# Designing an antibody Fv against a DUF3572 domain-containing protein

The target was a DUF3572 domain-containing protein from Alphaproteobacteria: MTRSVETPPGGAAHGLAIQGLSFIAEDMDRLGQFLALSGFGPAELRARAGDPAFLGGVLDFLLSDEALVVAFADWAAVDPASVLALRQKLPGGSIE

The starting heavy (HC) and light (LC) chains, each numbered sequentially, were: VH: EVQLVQSGGGLVKPGGSLRLSCAASGITFSSYHMSWVRQAPGKGLEWVSVISRLSYIFYADSVKGRFTISRDNSKNTLYLQMNSLRAEDTAVYYCARATSSSRIGFYFDYWGQGTLVTVSS VL: DIQMTQSPSSLSASVGDRVTITCRASQSISKYLNWYQQKPGKAPKLLIYAANKLQSGVPSRFSGSGSETEFTLTISSLHPDDFATYYCQQGWLFPPPTFGQGTKVEIK

The two are predicted to dock like this:
Amino acid sequence: MTRSVETPPGGAAHGLAIQGLSFIAEDMDRLGQFLALSGFGPAELRARAGDPAFLGGVLDFLLSDEALVVAFADWAAVDPASVLALRQKLPGGSIE
Amino acid sequence: EVQLVQSGGGLVKPGGSLRLSCAASGITFSSYHMSWVRQAPGKGLEWVSVISRLSYIFYADSVKGRFTISRDNSKNTLYLQMNSLRAEDTAVYYCARATSSSRIGFYFDYWGQGTLVTVSS
Amino acid sequence: DIQMTQSPSSLSASVGDRVTITCRASQSISKYLNWYQQKPGKAPKLLIYAANKLQSGVPSRFSGSGSETEFTLTISSLHPDDFATYYCQQGWLFPPPTFGQGTKVEIK
Repeated sequence: MTRSVETPPGGAAHGLAIQGLSFIAEDMDRLGQFLALSGFGPAELRARAGDPAFLGGVLDFLLSDEALVVAFADWAAVDPASVLALRQKLPGGSIE
Repeated sequence: EVQLVQSGGGLVKPGGSLRLSCAASGITFSSYHMSWVRQAPGKGLEWVSVISRLSYIFYADSVKGRFTISRDNSKNTLYLQMNSLRAEDTAVYYCARATSSSRIGFYFDYWGQGTLVTVSS
Repeated sequence: DIQMTQSPSSLSASVGDRVTITCRASQSISKYLNWYQQKPGKAPKLLIYAANKLQSGVPSRFSGSGSETEFTLTISSLHPDDFATYYCQQGWLFPPPTFGQGTKVEIK
């Protein structure tokens, strides 16, 4: 997966989630934890990268731990608050 | 100063088992991911397995279900339990320290001396 | 899985020559490409990681470049110690790490 620094409006949530997957996959402990919690096998990650519901789950994982989402936001050069906001634009994100 | 010293290789018949060991010194072993990489005689390198610092485990498809990687941080030792061995598992097996980090990727920066495993009738 | 193809498979060169080895990935791997040196009967030794970063203790005559699918290892001036086989390796865990088939650098 290739990191993308800036994603145009309207596709920003998808782009951020792809960066989230890359961030997770670049650290074996993050990846191991993500796979254990999600129940996916490692081979499923690339196949699911086009699935908006899966991508929402990627951001949910990052948002589950404040230190983790802050580290991701620093890695992606985005405001941590925007991660939560953009999560809501993917399936399963509405609190309401 | 970093040393990875391997043991446990040898000759075994198909269907047999072997356990490889890799003892680390000169590092804080528990702080590093560890991996096995093998090289069949006259061939290139093939990744086998990795165990993370927190003991998350990943295998190549060719060995999944037959090989078990483990670590004992109190002994600074990495293990590979190889069961149901096949002729195509014949190789020199290297243990290696695996490193991964953001925007750097996954690479093997220190290697043991290698241990020959021969699977033959 | 990502296939890594090196060229050439072997080459002959003289001390002092500039040597270039190419590694091609079957799909984009960003800059996650590593280079190793292996002498007969010895373990591989890391030279370059993340396409262009020199491992500590490796002489500066070694350099790496490239991204996406095309990568190059260059030895600016070949030393007697540099006659060996060189491997590239894609640095993703998934798809699983894979190595090129190797390039043997021999004395002319």

All structures and changes in binding were predicted by computation, and none was checked by measurement.

## Candidate 1

The predicted verdict on HC S52T/S100F with LC Y32F/W92F was weaker binding, so the starting design remained the reference. HC F100 gave up serine's hydrogen bond to the target E26 backbone and lay against target A25, D27 and M28. LC F32 lost hold of target E26, and HC R103 released target E26 and W75. These losses may have outweighed new contacts, including an LC F92 backbone bond to target R46.

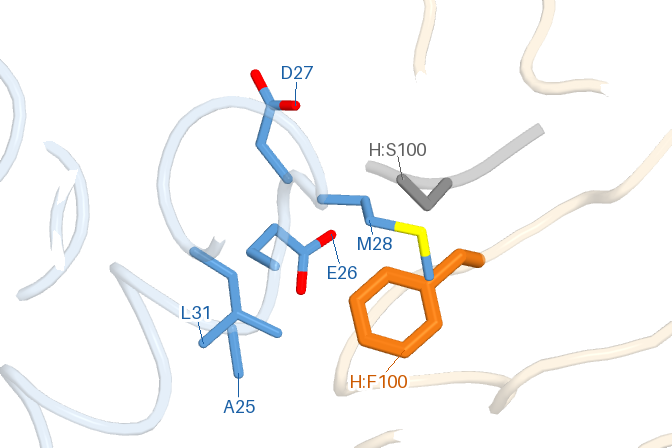
HC S100F is shown with the old side chain gray, the new one orange and target residues, including E26 and M28, blue. Dashes in these pictures mark polar contacts in a single prediction; a bond that most other predictions lack is treated as absent in the text.

## Candidate 2

Against the reference, HC R53K with LC F94T roughly tied on predicted affinity and was not kept. LC T94 preserved packing with target L31 and P42, reached L45 and hydrogen-bonded to R46. HC K53, however, lost the salt bridge to target D29, so gain and loss may have cancelled.

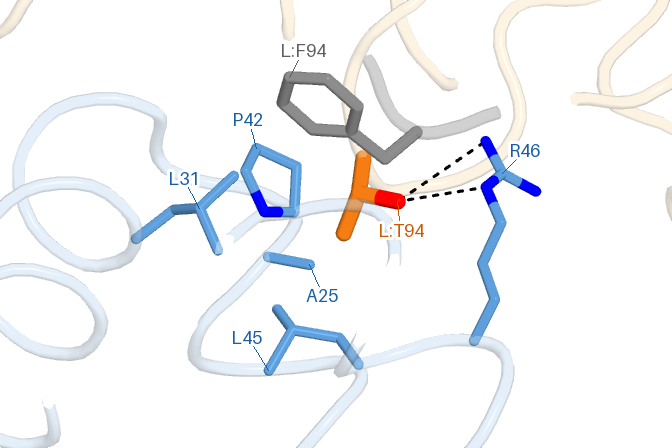
LC F94T is shown with target L31, P42, L45 and R46.

## Candidate 3

For HC S52K/S101N/R103K/F106W, binding was expected to deteriorate sharply. In the reference, HC S52 and F106 rested against target M28, while HC R103 held target E26 and W75. Larger side chains may have crowded that methionine, but the variant could not be placed reliably.

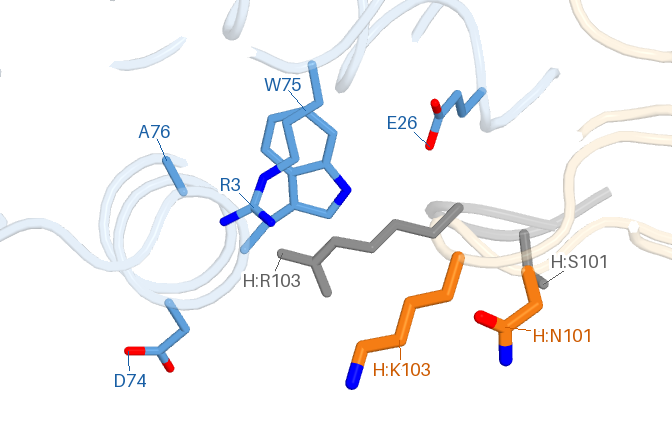
HC R103K/S101N is overlaid on the reference pose near target E26 and W75.

## Candidate 4

The swaps HC H33W/L54R/Y56T with LC Y32R greatly lowered predicted affinity. The original residues had touched target E26, M28, D29, G32 and Q33. Disturbing so much of that stretch was plausibly costly, though no dependable structure emerged to show how.

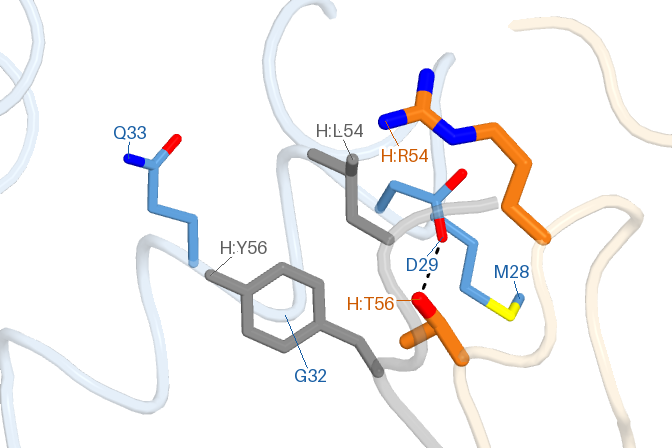
HC Y56T/L54R is shown with target D29, G32 and Q33.

## Candidate 5

With HC H33D/S102R, modelled binding held about steady, and the reference stayed. HC R102 lay against target W75 and hydrogen-bonded to its backbone, where serine had only grazed it. HC D33 still touched target M28 but brought negative charge near target D29, and HC V50 lost its packing, possibly offsetting the gain.

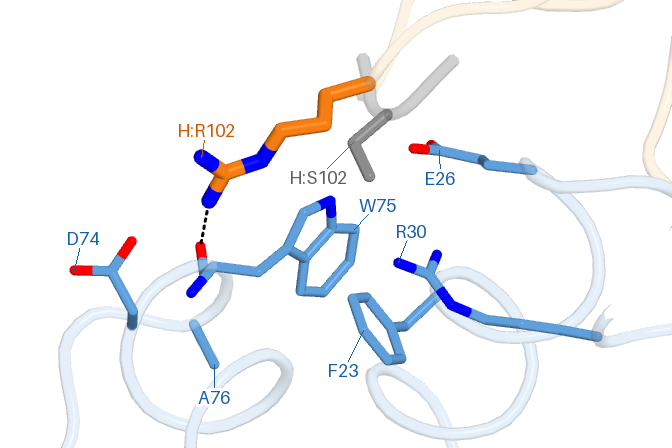
HC S102R is shown with target F23, E26, R30 and W75.

## Candidate 6

As for HC H33D/R53K/I104S with LC F94T, it was predicted to bind more tightly and became the reference. LC T94 again hydrogen-bonded to target R46, and now also to the target P42 backbone; threonine offers a hydroxyl that phenylalanine lacks. HC K53 formed salt bridges with target D27 and D29, perhaps compensating for HC D33, which sat near target D29 and no longer packed against M28. HC S104 only brushed target E26.

Adding HC H33D/I104S had thus turned candidate 2's tie into a gain, though their separate shares were unknown.

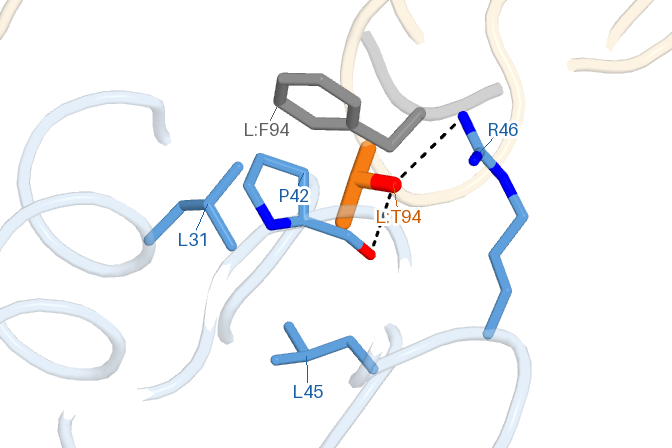
LC F94T is shown among target L31, P42, L45 and R46.

## Candidate 7

The computed verdict on HC L54D/Y56F/S101D with LC Y32F was much weaker binding. HC D54 kept its backbone bond to target D29 but put a carboxylate beside it, and HC K53 stopped packing there. Repulsion was a plausible cause, since HC F56 retained tyrosine's contacts and the other swapped positions had scarcely met the target.

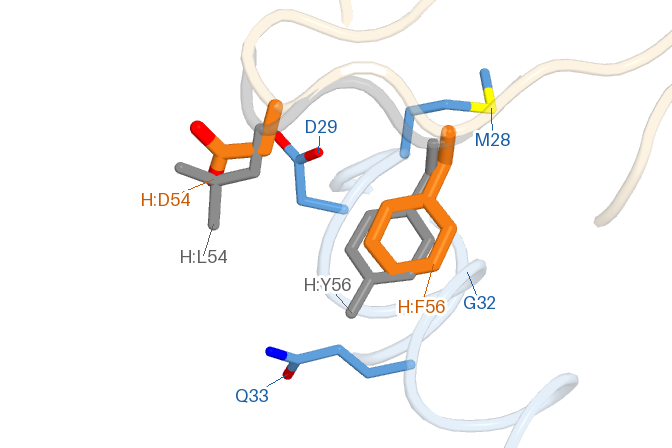
HC Y56F/L54D is shown with target D29, G32 and Q33.

## Candidate 8

Against the reference, HC D33N/Y56F with LC L93N/T94S lost heavily on predicted affinity. LC L93 had covered target L21, A25 and R46, and LC T94 had fitted against target L31, P42 and L45. Asparagine and serine offer less hydrophobic surface, which may have mattered, but the variant's placement was too uncertain to tell.

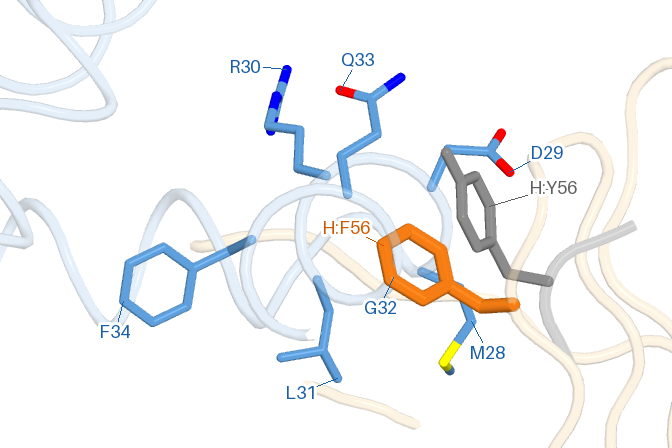
HC Y56F is overlaid on the reference pose near target D29, G32 and Q33.

## Candidate 9

For HC K53Y/S101R/R103V with LC T94A, binding was expected to fall steeply. No trustworthy complex was obtained. Chemically, though, tyrosine could not replace the HC K53 salt bridges to target D27 and D29, and alanine lacked the hydroxyl that LC T94 offered near target P42 and R46.

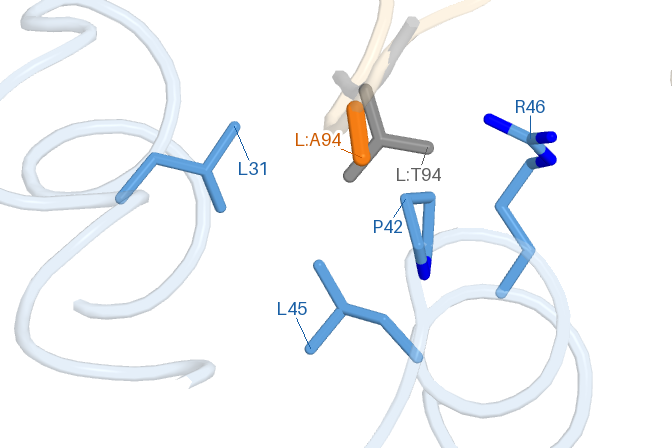
LC T94A is shown with target L31, P42, L45 and R46.

## Candidate 10

Together, HC S102R and LC W92F raised predicted affinity, and both were carried forward. HC S102 had hydrogen-bonded to target W75; arginine bonded to its backbone and also packed against it, as suits a long side chain beside an aromatic ring. LC F92, like the tryptophan before it, just skimmed target R46. Arginine made the more visible change, but it had also appeared in candidate 5's tie and could not take sole credit.

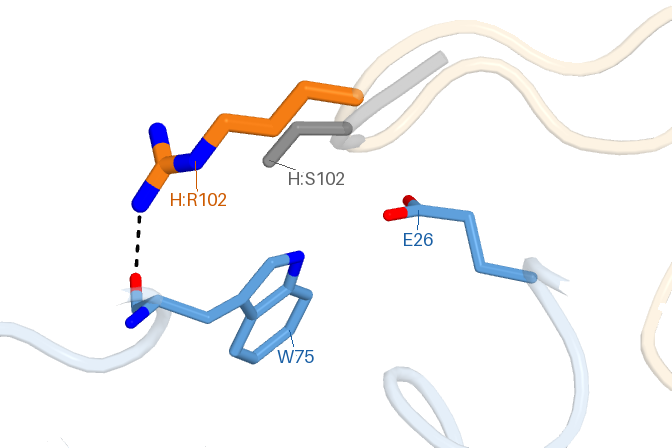
HC S102R is shown with target E26 and W75.

## Candidate 11

The modelled verdict on HC D33E with LC P95G was far weaker binding. Glutamate lengthened an acid already close to target D29, while glycine probably loosened a loop that lightly touched target M28, L31, P42 and R46. Either could have hurt, and the binding geometry remained unresolved.

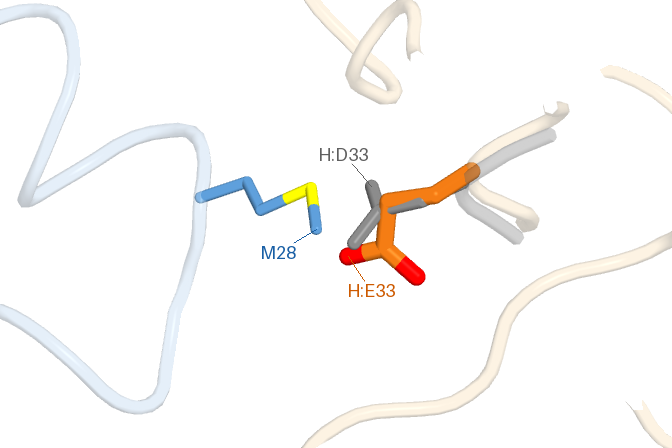
HC D33E is shown with target M28.

## Candidate 12

Against the reference, HC D33H/K53R/R102I/S104I lost by a wide margin on computed affinity. HC I102 still touched target W75 but lost the hydrogen bond to its backbone. The other swaps restored starting residues: HC H33 met target M28, HC R53 kept the salt bridges, and HC I104 made no lasting contact. These modest changes did not explain so large a drop.

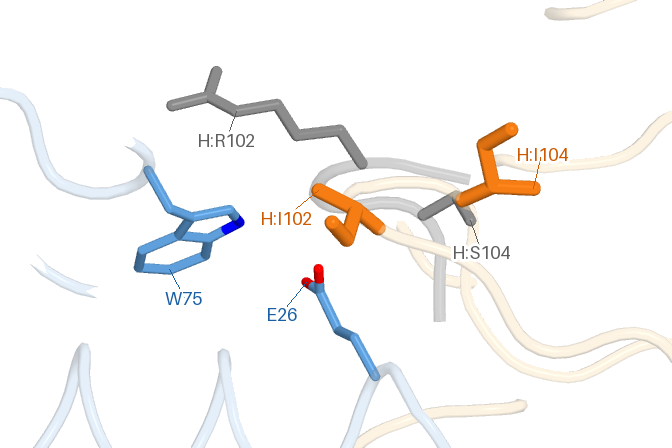
HC R102I/S104I is shown with target E26 and W75.

## Candidate 13

With HC K53P/R102K and LC L93G/P95L, predicted binding deteriorated severely. Proline removed the salt bridges to target D27 and D29, glycine gave up packing around target L21, and LC T94 lost contact with target L31 and its bond to P42. A new salt bridge from HC K102 to target D74 and closer contacts from LC L95 apparently could not compensate.

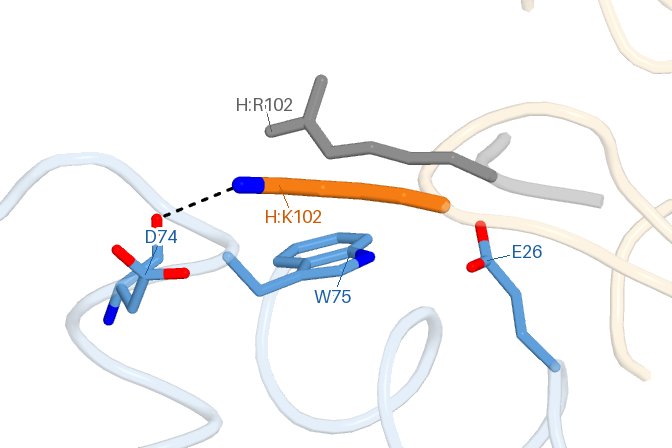
HC R102K is shown with target E26, D74 and W75.

## Candidate 14

As for HC S31D with LC K31H/N52D/P97I, it was predicted to bind more tightly and became the reference. None of these positions touched the target consistently, before or after. Elsewhere, LC L93 took over packing against target L45, while LC T94 lost some hydrogen bonding and settled against target R46. The contacts left the gain unexplained, though an indirect effect on loop shape or charge was possible.

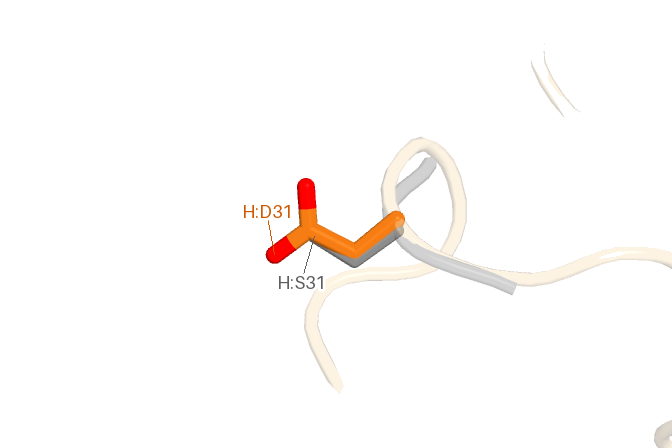
HC S31D is shown, with no target residue near enough to draw.

## Candidate 15

For HC Y56F/R102S/R103S/F106L, binding was expected to weaken greatly. HC S103 let go of target E26 and W75, and HC S102 exchanged the bond to target W75 for one to E26. HC L106 hardly reached target M28, where phenylalanine had covered both A25 and M28. Because HC F56 kept its contacts, the smaller side chains in CDR-H3 were the likelier cause.

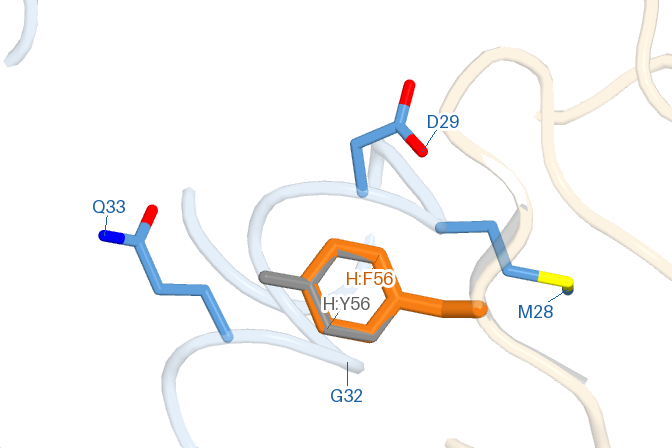
HC Y56F is shown with target D29, G32 and Q33.

## Candidate 16

The swaps HC R103T/S104T/F106I with LC L93N sharply lowered predicted affinity. HC T103 disengaged from target E26 and W75, and neighboring HC R102 lost its bond to the latter. HC I106 kept target M28 but not A25, while LC N93 left target L21 and L45 for A25. Lost anchoring in both chains probably contributed.

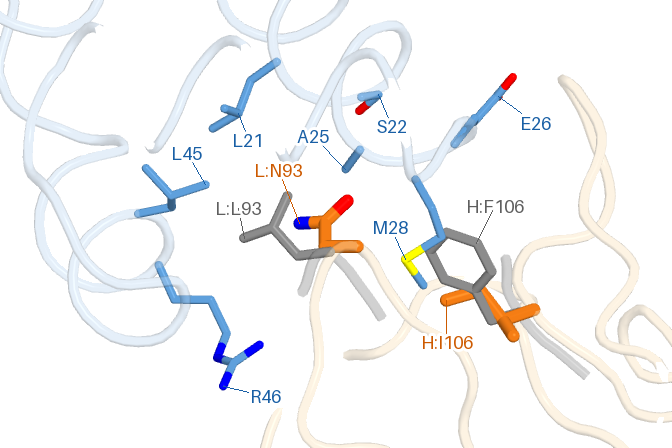
LC L93N and HC F106I are shown with target L21, A25, M28 and L45.

## What the predictions favored

The best design was candidate 14, with a confidently modelled interface and far better predicted binding than the start. It carried HC S31D/H33D/R53K/S102R/I104S and LC K31H/N52D/W92F/F94T/P97I.

Its sequences were: VH: EVQLVQSGGGLVKPGGSLRLSCAASGITFSDYDMSWVRQAPGKGLEWVSVISKLSYIFYADSVKGRFTISRDNSKNTLYLQMNSLRAEDTAVYYCARATSSRRSGFYFDYWGQGTLVTVSS VL: DIQMTQSPSSLSASVGDRVTITCRASQSISHYLNWYQQKPGKAPKLLIYAADKLQSGVPSRFSGSGSETEFTLTISSLHPDDFATYYCQQGFLTPPITFGQGTKVEIK

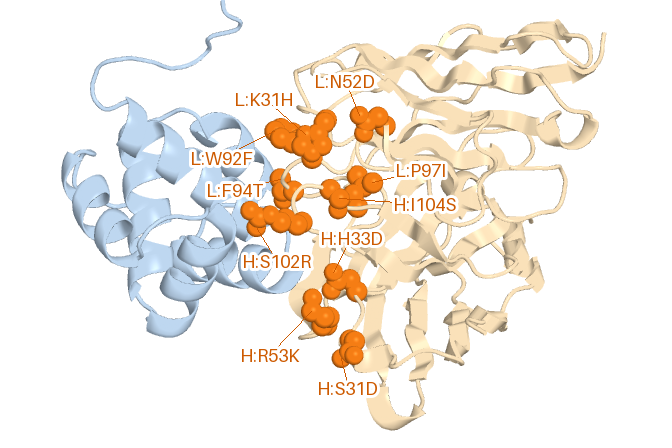
The final complex is shown with the target pale blue, the binder pale orange and side chains changed from the start as orange spheres.

Since swaps always came in groups, preferences at single positions remained inferences. Around target D27 and D29, the predictions favored a positive side chain, HC K53, with hydrogen bonds from small HC S52 and the HC L54 backbone. Target M28 was surrounded by hydrophobic HC V50, F58 and F106, while aromatic HC Y56 lay over target G32 and Q33. At target E26 and W75, the favored arrangement was HC S100 with the long arginines HC R102 and R103.

On the light chain, the predictions favored hydrophobic LC L93 against target L21 and L45, and LC T94, able both to pack and to hydrogen-bond, beside target L31, P42 and R46.

The predictions argued against replacing HC Y56, R103 or F106, or LC L93 or P95, since every candidate that did so fared far worse. Replacing HC S52, HC L54 or LC Y32, or removing the charge at HC 53, also always accompanied losses. Acid near target D29 depended on context: HC D33 was tolerated, whereas HC E33 and D54 appeared only in candidates with much weaker predicted binding.